Replacements in an antibody Fv against an Alteromonadales toxin

The site on this Alteromonadales toxin posed a mixed chemical problem: nonpolar side chains lay among charged arginines and exposed loop backbone, so a binder had to bury greasy surface without stranding polar groups. All structures and binding effects described here were computed, and none was measured.

Target sequence: MSEYTLSNRAVDDLTRIYQYTVADFGIEQADAYLNGMQECFNLLASKPKIANNVTDIRAGYLRYLYRKHSIFFKVRTKDIFIVRVLHQQMKYELHLTS

Starting antibody: VH: QVQLVQSGAEVKKPGSSVKVSCKASGYTIFTNQMHWVRQAPGQGLEWIGYILLIFEEKEYNQKFKDKATITADESTNTAYMELSSLRSEDTAVYYCARFRRGALYWGQGTLVTVSS VL: DIQMTQSPSTLSASVGDRVTITCSASSSVSSVHWYQQKPGKAPKLLIYTTSNLESGVPARFSGSGSGTEFTLTISSLQPDDFATYYCHQNNNDYSTFGQGTKVEVK

Backbone model:
């Protein structure tokens, strides 16, 4: 069974996402969004190959888009380690280096 | 246009410290590794380390881990390297460099001279 | 650490010569990168990921190799090519450089 672990920063990221979603859309939508996110973490823990490598940022890290947010993680021996959950509009190297 | 501009040359006495800055423009340091490399007069290139803010990662060449401290400030898009307990053998040009596709794209360099 | 050893350390050549510089790694690396440096200047990227020519670099430069052995070739040396060349590897996000090869006028 594959498991996931959240970094301290990812916990903070999720907390801010929940707060914004409650403020803009209410508790029902915020709970649904975060429940779907957790299901996504479980999916990624079992099938990390569905995510994309982000070698332009750092080798060994993966990115998966869940709705409006990118999930950044790496695969460890016994789990996946979720390092950040950031809004999809964050600029990446590809758009800034050309 | 992508550009790395480093702080000016420094002349320091042994035992002091120096902090070199590297301001990036045209891209964000948040998602891009910033490396530091030194070159002593007439010598080759020595990798010092890097910082990557998005994942809160740093890595140092073991030789420099008690000598150099790499930091960065996302709000000013500026990386820093501090050298402590300076000795004459720390006299070198220090480069910051952007990492892309495994390779380095270099700033202009900062000469740090340590003399009595 | 993966040590990178360049050969030769110094190379005397004439304009028009074919120049080959080798870089040997102490253990297998995925790829190497090559830089040119002139006195008083920062290194300039020539070749990234073993064989890819950086934009604006003349086509007379090429790179090849795999495993532990890599080469930089200048097919026909030009006056602008007298400089020092470095190879670089960054496996496991830990970079090392070769000691350099100075290409000088014969």
């Amino acid at each position: 069974m594959s498991e996931y672990t959240l970094s301290n920063r990812a916990v903070d990221d999720l907390t801010r996402i929940y707060q914004y979603t409650v403020a803009d859309f209410g508790i029902e939508q915020a709970d649904a969004y975060l429940n779907g996110m957790q299901e996504c973490f479980n999916l990624l823990a079992s099938k990390p190959k569905i995510a994309n490598n982000v070698t332009d940022i750092r080798a060994g890290y993966l990115r998966y888009l869940y709705r409006k947010h990118s999930i950044f993680f790496k695969v460890r021996t016994k789990d996946i380690f979720i390092v950040r959950v950031l809004h999809q509009q964050m600029k990446y190297e590809l758009h800034l280096t050309s | 246009q992508v550009q790395l501009v480093q702080s000016g040359a420094e002349v320091k006495k042994p035992g002091s410290s120096v902090k070199v800055s590297c301001k990036a423009s045209g891209y964000t340091i948040f998602t891009n590794q910033m490396h530091w490399v030194r070159q002593a007069p007439g010598q080759g290139l020595e990798w010092i380390g890097y910082i990557l803010l998005i994942f809160e990662e740093k890595e140092y060449n073991q030789k420099f881990k008690d000598k150099a401290t790499i930091t960065a400030d996302e709000s000013t898009n500026t990386a820093y390297m501090e050298l402590s307990s300076l000795r004459s053998e720390d006299t070198a040009v220090y480069y910051c460099a952007r990492f892309r596709r495994g390779a380095l794209y270099w700033g202009q360099g900062t000469l740090v001279t340590v003399s009595s | 650490d993966i040590q990178m050893t360049q050969s030769p350390s110094t190379l005397s050549a004439s304009v028009g010569d074919r120049v080959t510089i080798t870089c040997s790694a102490s253990s297998s690396v995925s790829s190497v990168h090559w830089y040119q440096q002139k006195p008083g200047k920062a290194p300039k990227l020539l070749i990234y990921t073993t064989s890819n020519l950086e934009s604006g670099v003349p086509a007379r430069f090429s790179g090849s190799g795999s495993g532990t052995e890599f080469t930089l070739t200048i097919s026909s040396l030009q006056p602008d090519d007298f400089a020092t060349y470095y190879c670089h590897q960054n496996n496991n996000d830990y970079s090392t450089f070769g000691q350099g090869t100075k290409v000088e006028v014969k």

The prefixes H: and L: mark the antibody's heavy and light chains, each numbered sequentially, and unprefixed residues belong to the target. The starting antibody served as the first baseline.

1. H:p.Leu52Gln underperformed the baseline in silico by a wide margin. In CDR-H2, the leucine had rested against Ile57 and Arg58 of a target loop, whereas the glutamine variant could not be placed reliably. The fit probably depended on leucine's compact, nonpolar shape.

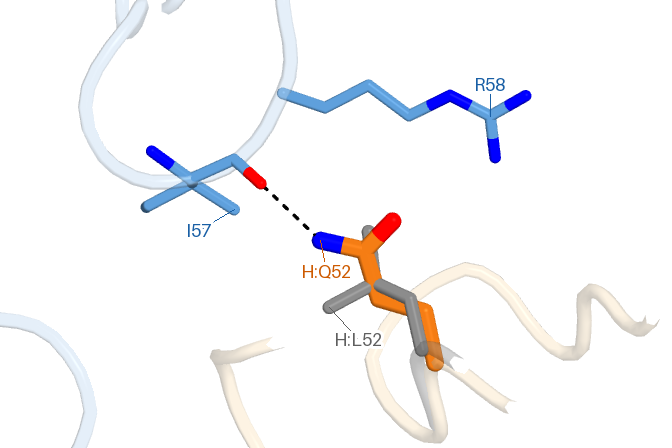
H:p.Leu52Gln near Ile57 and Arg58, with the old side chain gray, the new one orange and target residues blue. Throughout, dashed lines are the polar contacts of just the one model drawn; the description keeps to bonds found in a majority of the models.

2. H:p.Thr31Asn was predicted to strengthen binding and became the baseline. This CDR-H1 threonine had only grazed Ile57, Met90, Tyr92 and Glu93, and the asparagine likewise just brushed Ile57 and Lys91. An amide offers new hydrogen-bonding options, but these faint contacts did not explain the gain.

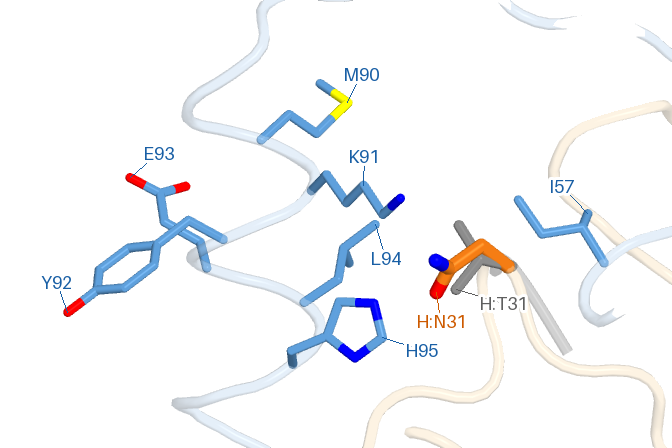
H:p.Thr31Asn beside Ile57 and the stretch from Met90 to His95.

3. With H:p.Ile54Val, predicted binding weakened, and the baseline stood. Valine preserved the CDR-H2 backbone hydrogen bond to Arg84 but gave up isoleucine's packing against Phe72 and Leu86, while H:Phe30 also lost Leu86. One carbon shorter, it apparently could not reach this nonpolar patch on the target's strands.

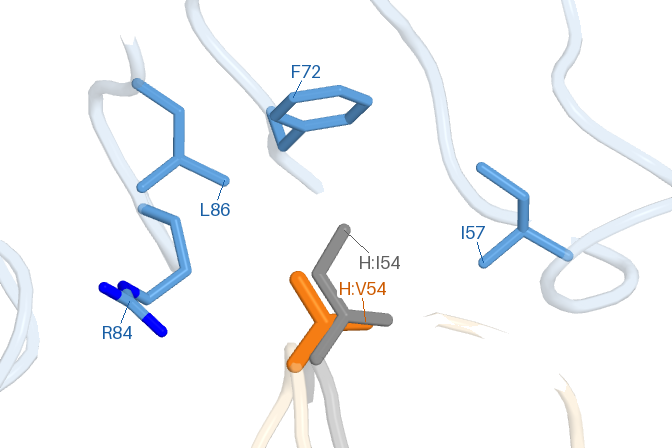
H:p.Ile54Val with Ile57, Phe72, Arg84 and Leu86.

4. L:p.Asp93Trp was predicted to weaken binding severely and was dropped. The CDR-L3 aspartate had formed a salt bridge with Arg58 and a hydrogen bond to the Ala59 backbone. Tryptophan left the complex without a dependable model, plausibly because it exchanged a small anion for a bulky neutral ring.

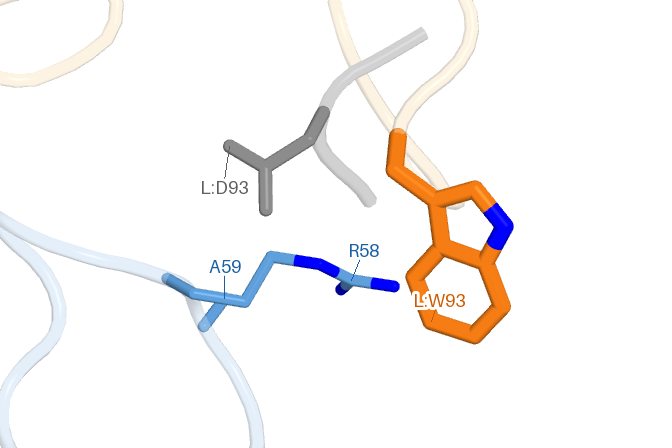
L:p.Asp93Trp next to Arg58 and Ala59.

5. H:p.Phe55Val heavily underperformed in silico and was set aside. The CDR-H2 phenyl ring had nestled among Ile57, Arg58, Tyr61, Phe72 and Val83, where loop met strands. No trustworthy arrangement emerged with valine, which was nonpolar too but probably too small to fill that space.

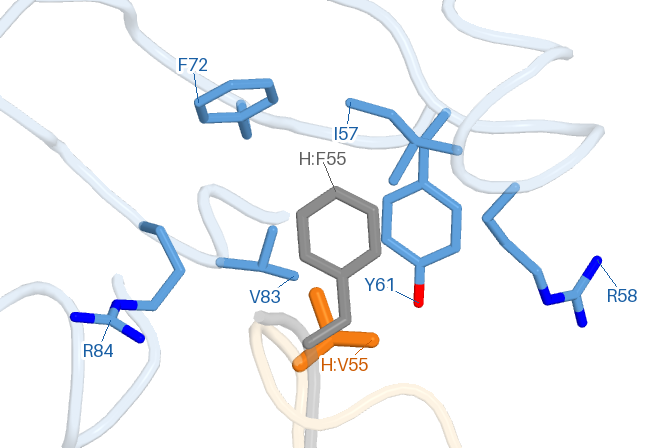
H:p.Phe55Val laid onto the earlier pose, among Ile57, Arg58, Tyr61, Phe72, Val83 and Arg84.

6. H:p.Phe99Arg outperformed the baseline in silico and was carried forward. Where the CDR-H3 phenylalanine had scarcely reached Thr55 and Asp56, arginine hydrogen-bonded to the backbone of both. Its long side chain, tipped with donors, seemed well suited to exposed carbonyls, and the gain came despite H:Glu57 losing its packing on Tyr61.

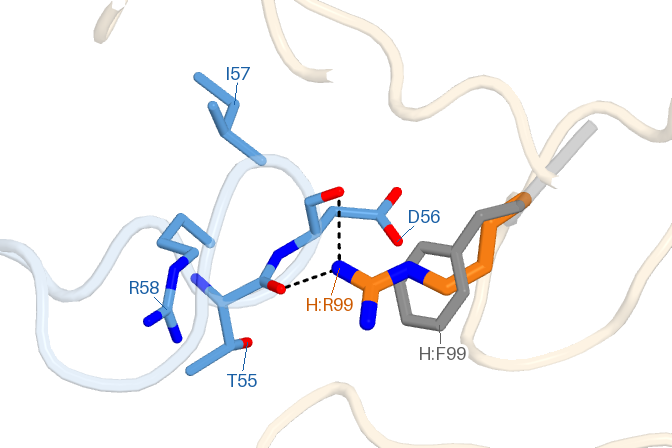
H:p.Phe99Arg along the loop from Thr55 to Arg58.

7. For H:p.Phe55Tyr, the prediction was much weaker binding, so phenylalanine stayed. Its ring had contacted Ile57, Arg58, Tyr61, Phe72, Val83 and Arg84, yet adding just a hydroxyl left the binding position uncertain. The pocket may have lacked room or a polar partner for that group.

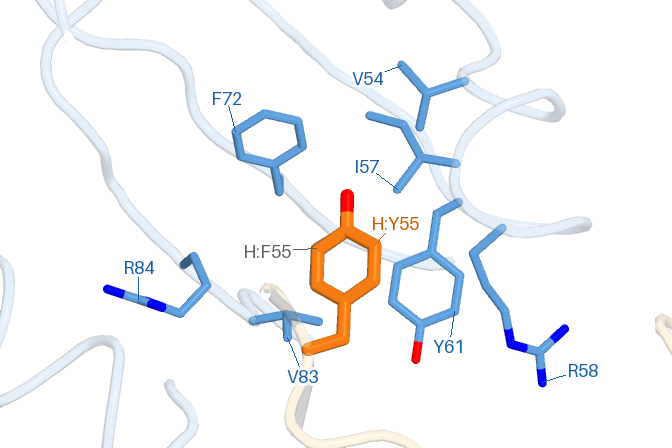
H:p.Phe55Tyr laid onto the earlier pose, with Val54, Ile57, Arg58, Tyr61, Phe72, Val83 and Arg84.

8. L:p.Val32Ile left predicted binding essentially unchanged and was not adopted. Neither side chain at this CDR-L1 position made lasting contact with the target, so the extra carbon presumably had nothing there to pack against.

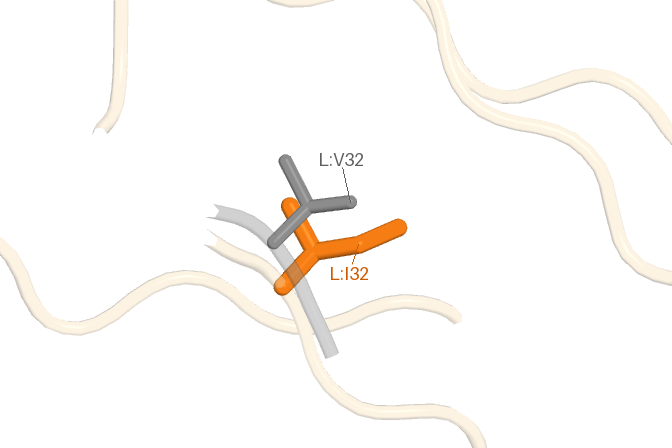
L:p.Val32Ile, with no target residue close enough to draw.

9. H:p.Lys58Glu performed on a par with the baseline in silico, and lysine was retained. Although in CDR-H2, neither residue consistently engaged the target. Reversing a charge apparently mattered little without a partner nearby.

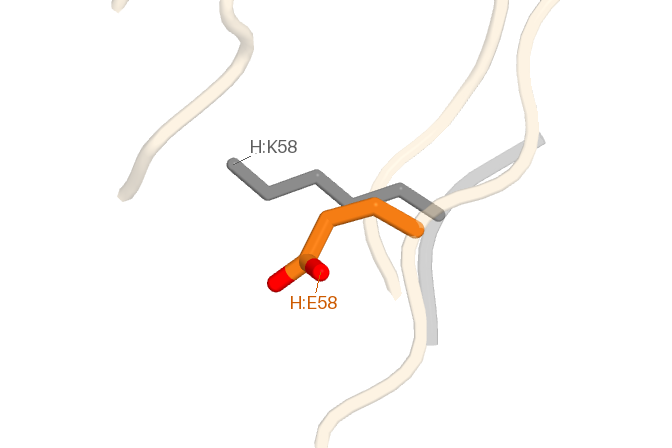
H:p.Lys58Glu, with no target residue within drawing range.

10. A steep fall in predicted binding followed H:p.Phe55Asn, which was discarded. The ring's contacts around Tyr61, Phe72 and Val83 gave way to a complex that could not be modelled with confidence. Taken with valine and tyrosine, the small polar asparagine suggested a pocket selective for both size and nonpolar character.

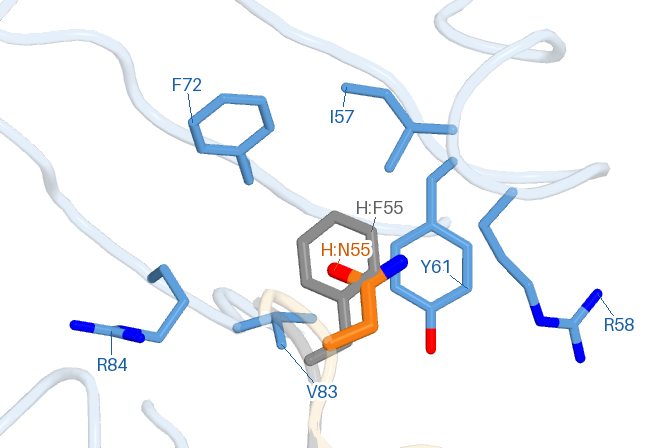
H:p.Phe55Asn laid onto the earlier pose, amid Ile57, Arg58, Tyr61, Phe72, Val83 and Arg84.

11. H:p.Leu52Phe greatly underperformed in silico, leaving the baseline in place. As with glutamine, leucine's packing on Ile57 and Arg58 was replaced by no credible arrangement. Hydrophobicity alone therefore seemed insufficient, and the rigid ring may have crowded the loop.

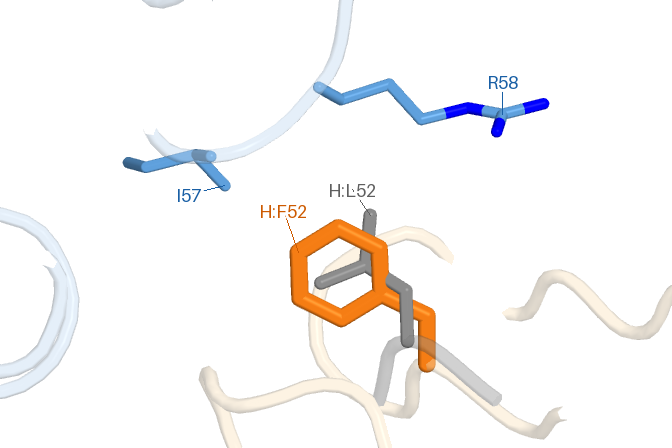
H:p.Leu52Phe beside Ile57 and Arg58.

12. H:p.Glu56Asp made no appreciable difference to predicted binding, and glutamate remained. Both acids formed a salt bridge from CDR-H2 to Arg9 on a target helix. The flexible arginine could probably accommodate either length.

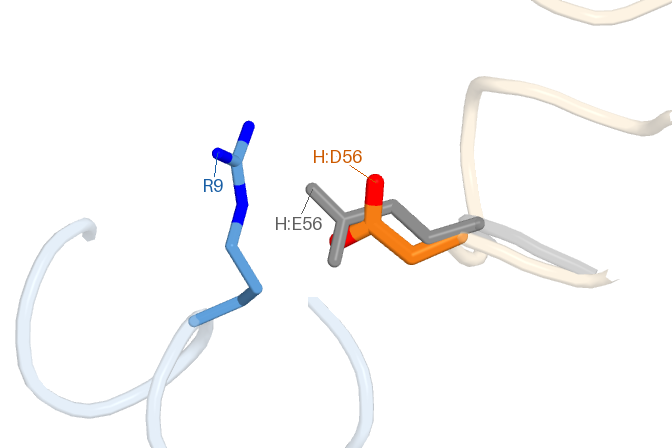
H:p.Glu56Asp opposite Arg9.

13. H:p.Tyr50Asp was predicted to weaken binding and was not kept. At this CDR-H2 position, tyrosine's hydrogen bond to Arg58 became a salt bridge, and H:Glu57 regained its packing on Tyr61, but H:Phe55 lost its packing on Arg58 and Arg84. Arg58 already had acidic partners, so another may have been worth less than the ring it replaced.

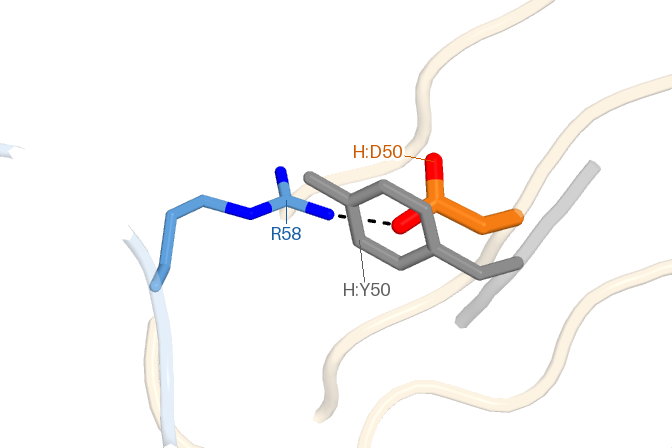
H:p.Tyr50Asp facing Arg58.

14. H:p.Tyr50Phe outperformed the baseline in silico and took its place. The hydrogen bond to Arg58 gave way to ring packing against that residue, while H:Glu59 gained a salt bridge to it and L:Asp93 packed against Ala59. Removing the hydroxyl may have freed the arginine to pair with a carboxylate while keeping aromatic cover, which aspartate could not supply.

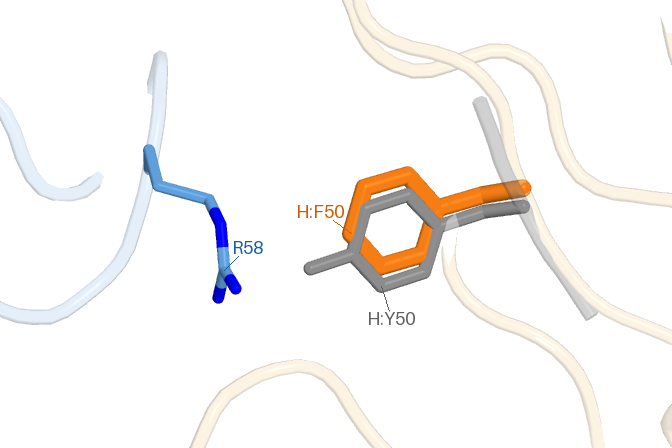
H:p.Tyr50Phe against Arg58.

15. Predicted binding held about level with H:p.Gly26Ser, which was not retained. Glycine in CDR-H1 had skimmed Thr97, and serine made similarly marginal contact with His95, consistent with a position at the rim of the interface.

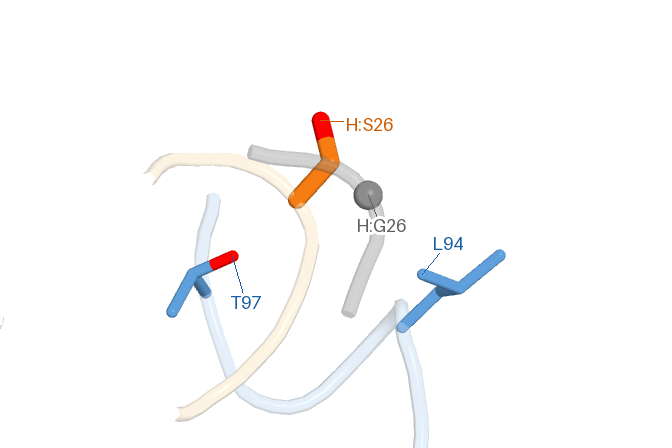
H:p.Gly26Ser near Leu94 and Thr97.

The best design came from round 14 and carried H:p.Thr31Asn + H:p.Tyr50Phe + H:p.Phe99Arg. It far outperformed the starting antibody in silico, although confidence in its modelled interface was only moderate.

Final antibody: VH: QVQLVQSGAEVKKPGSSVKVSCKASGYTIFNNQMHWVRQAPGQGLEWIGFILLIFEEKEYNQKFKDKATITADESTNTAYMELSSLRSEDTAVYYCARRRRGALYWGQGTLVTVSS VL: DIQMTQSPSTLSASVGDRVTITCSASSSVSSVHWYQQKPGKAPKLLIYTTSNLESGVPARFSGSGSGTEFTLTISSLQPDDFATYYCHQNNNDYSTFGQGTKVEVK

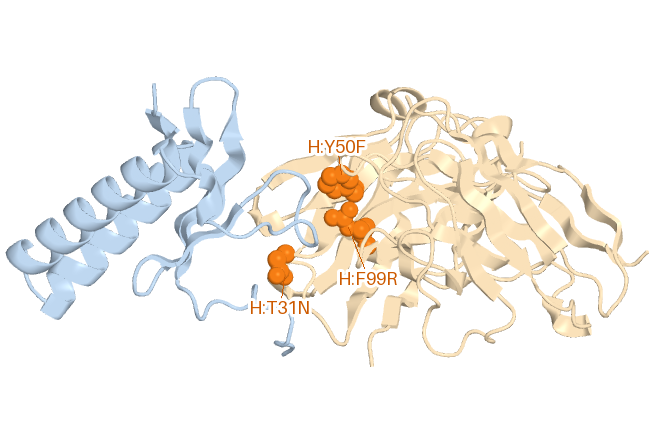
The whole final complex, with the target pale blue, the binder pale orange and side chains that differ from the start as orange spheres.

The predictions favored a closely fitted nonpolar core in CDR-H2: phenylalanine at H:55 in the pocket lined by Tyr61, Phe72 and Val83, leucine at H:52 against Ile57 and Arg58, and isoleucine at H:54 reaching Phe72 and Leu86. Around Arg58 they favored a plain aromatic ring at H:50, with carboxylates supplied by L:Asp93, H:Glu57 and H:Glu59, though the last two were never varied. Either acid at H:56 served Arg9.

Loop backbone offered further polar anchors. In the final model, H:Arg99 hydrogen-bonded to the backbone of Thr55, and H:Asn31 to that of Tyr92, against which it also packed. The predictions argued against shrinking, enlarging or adding polarity to the core residues as tried here, against tryptophan at L:93, and against trading the ring at H:50 for another acid. Replacements at positions with little target contact, L:32, H:58 and H:26, brought no computed benefit.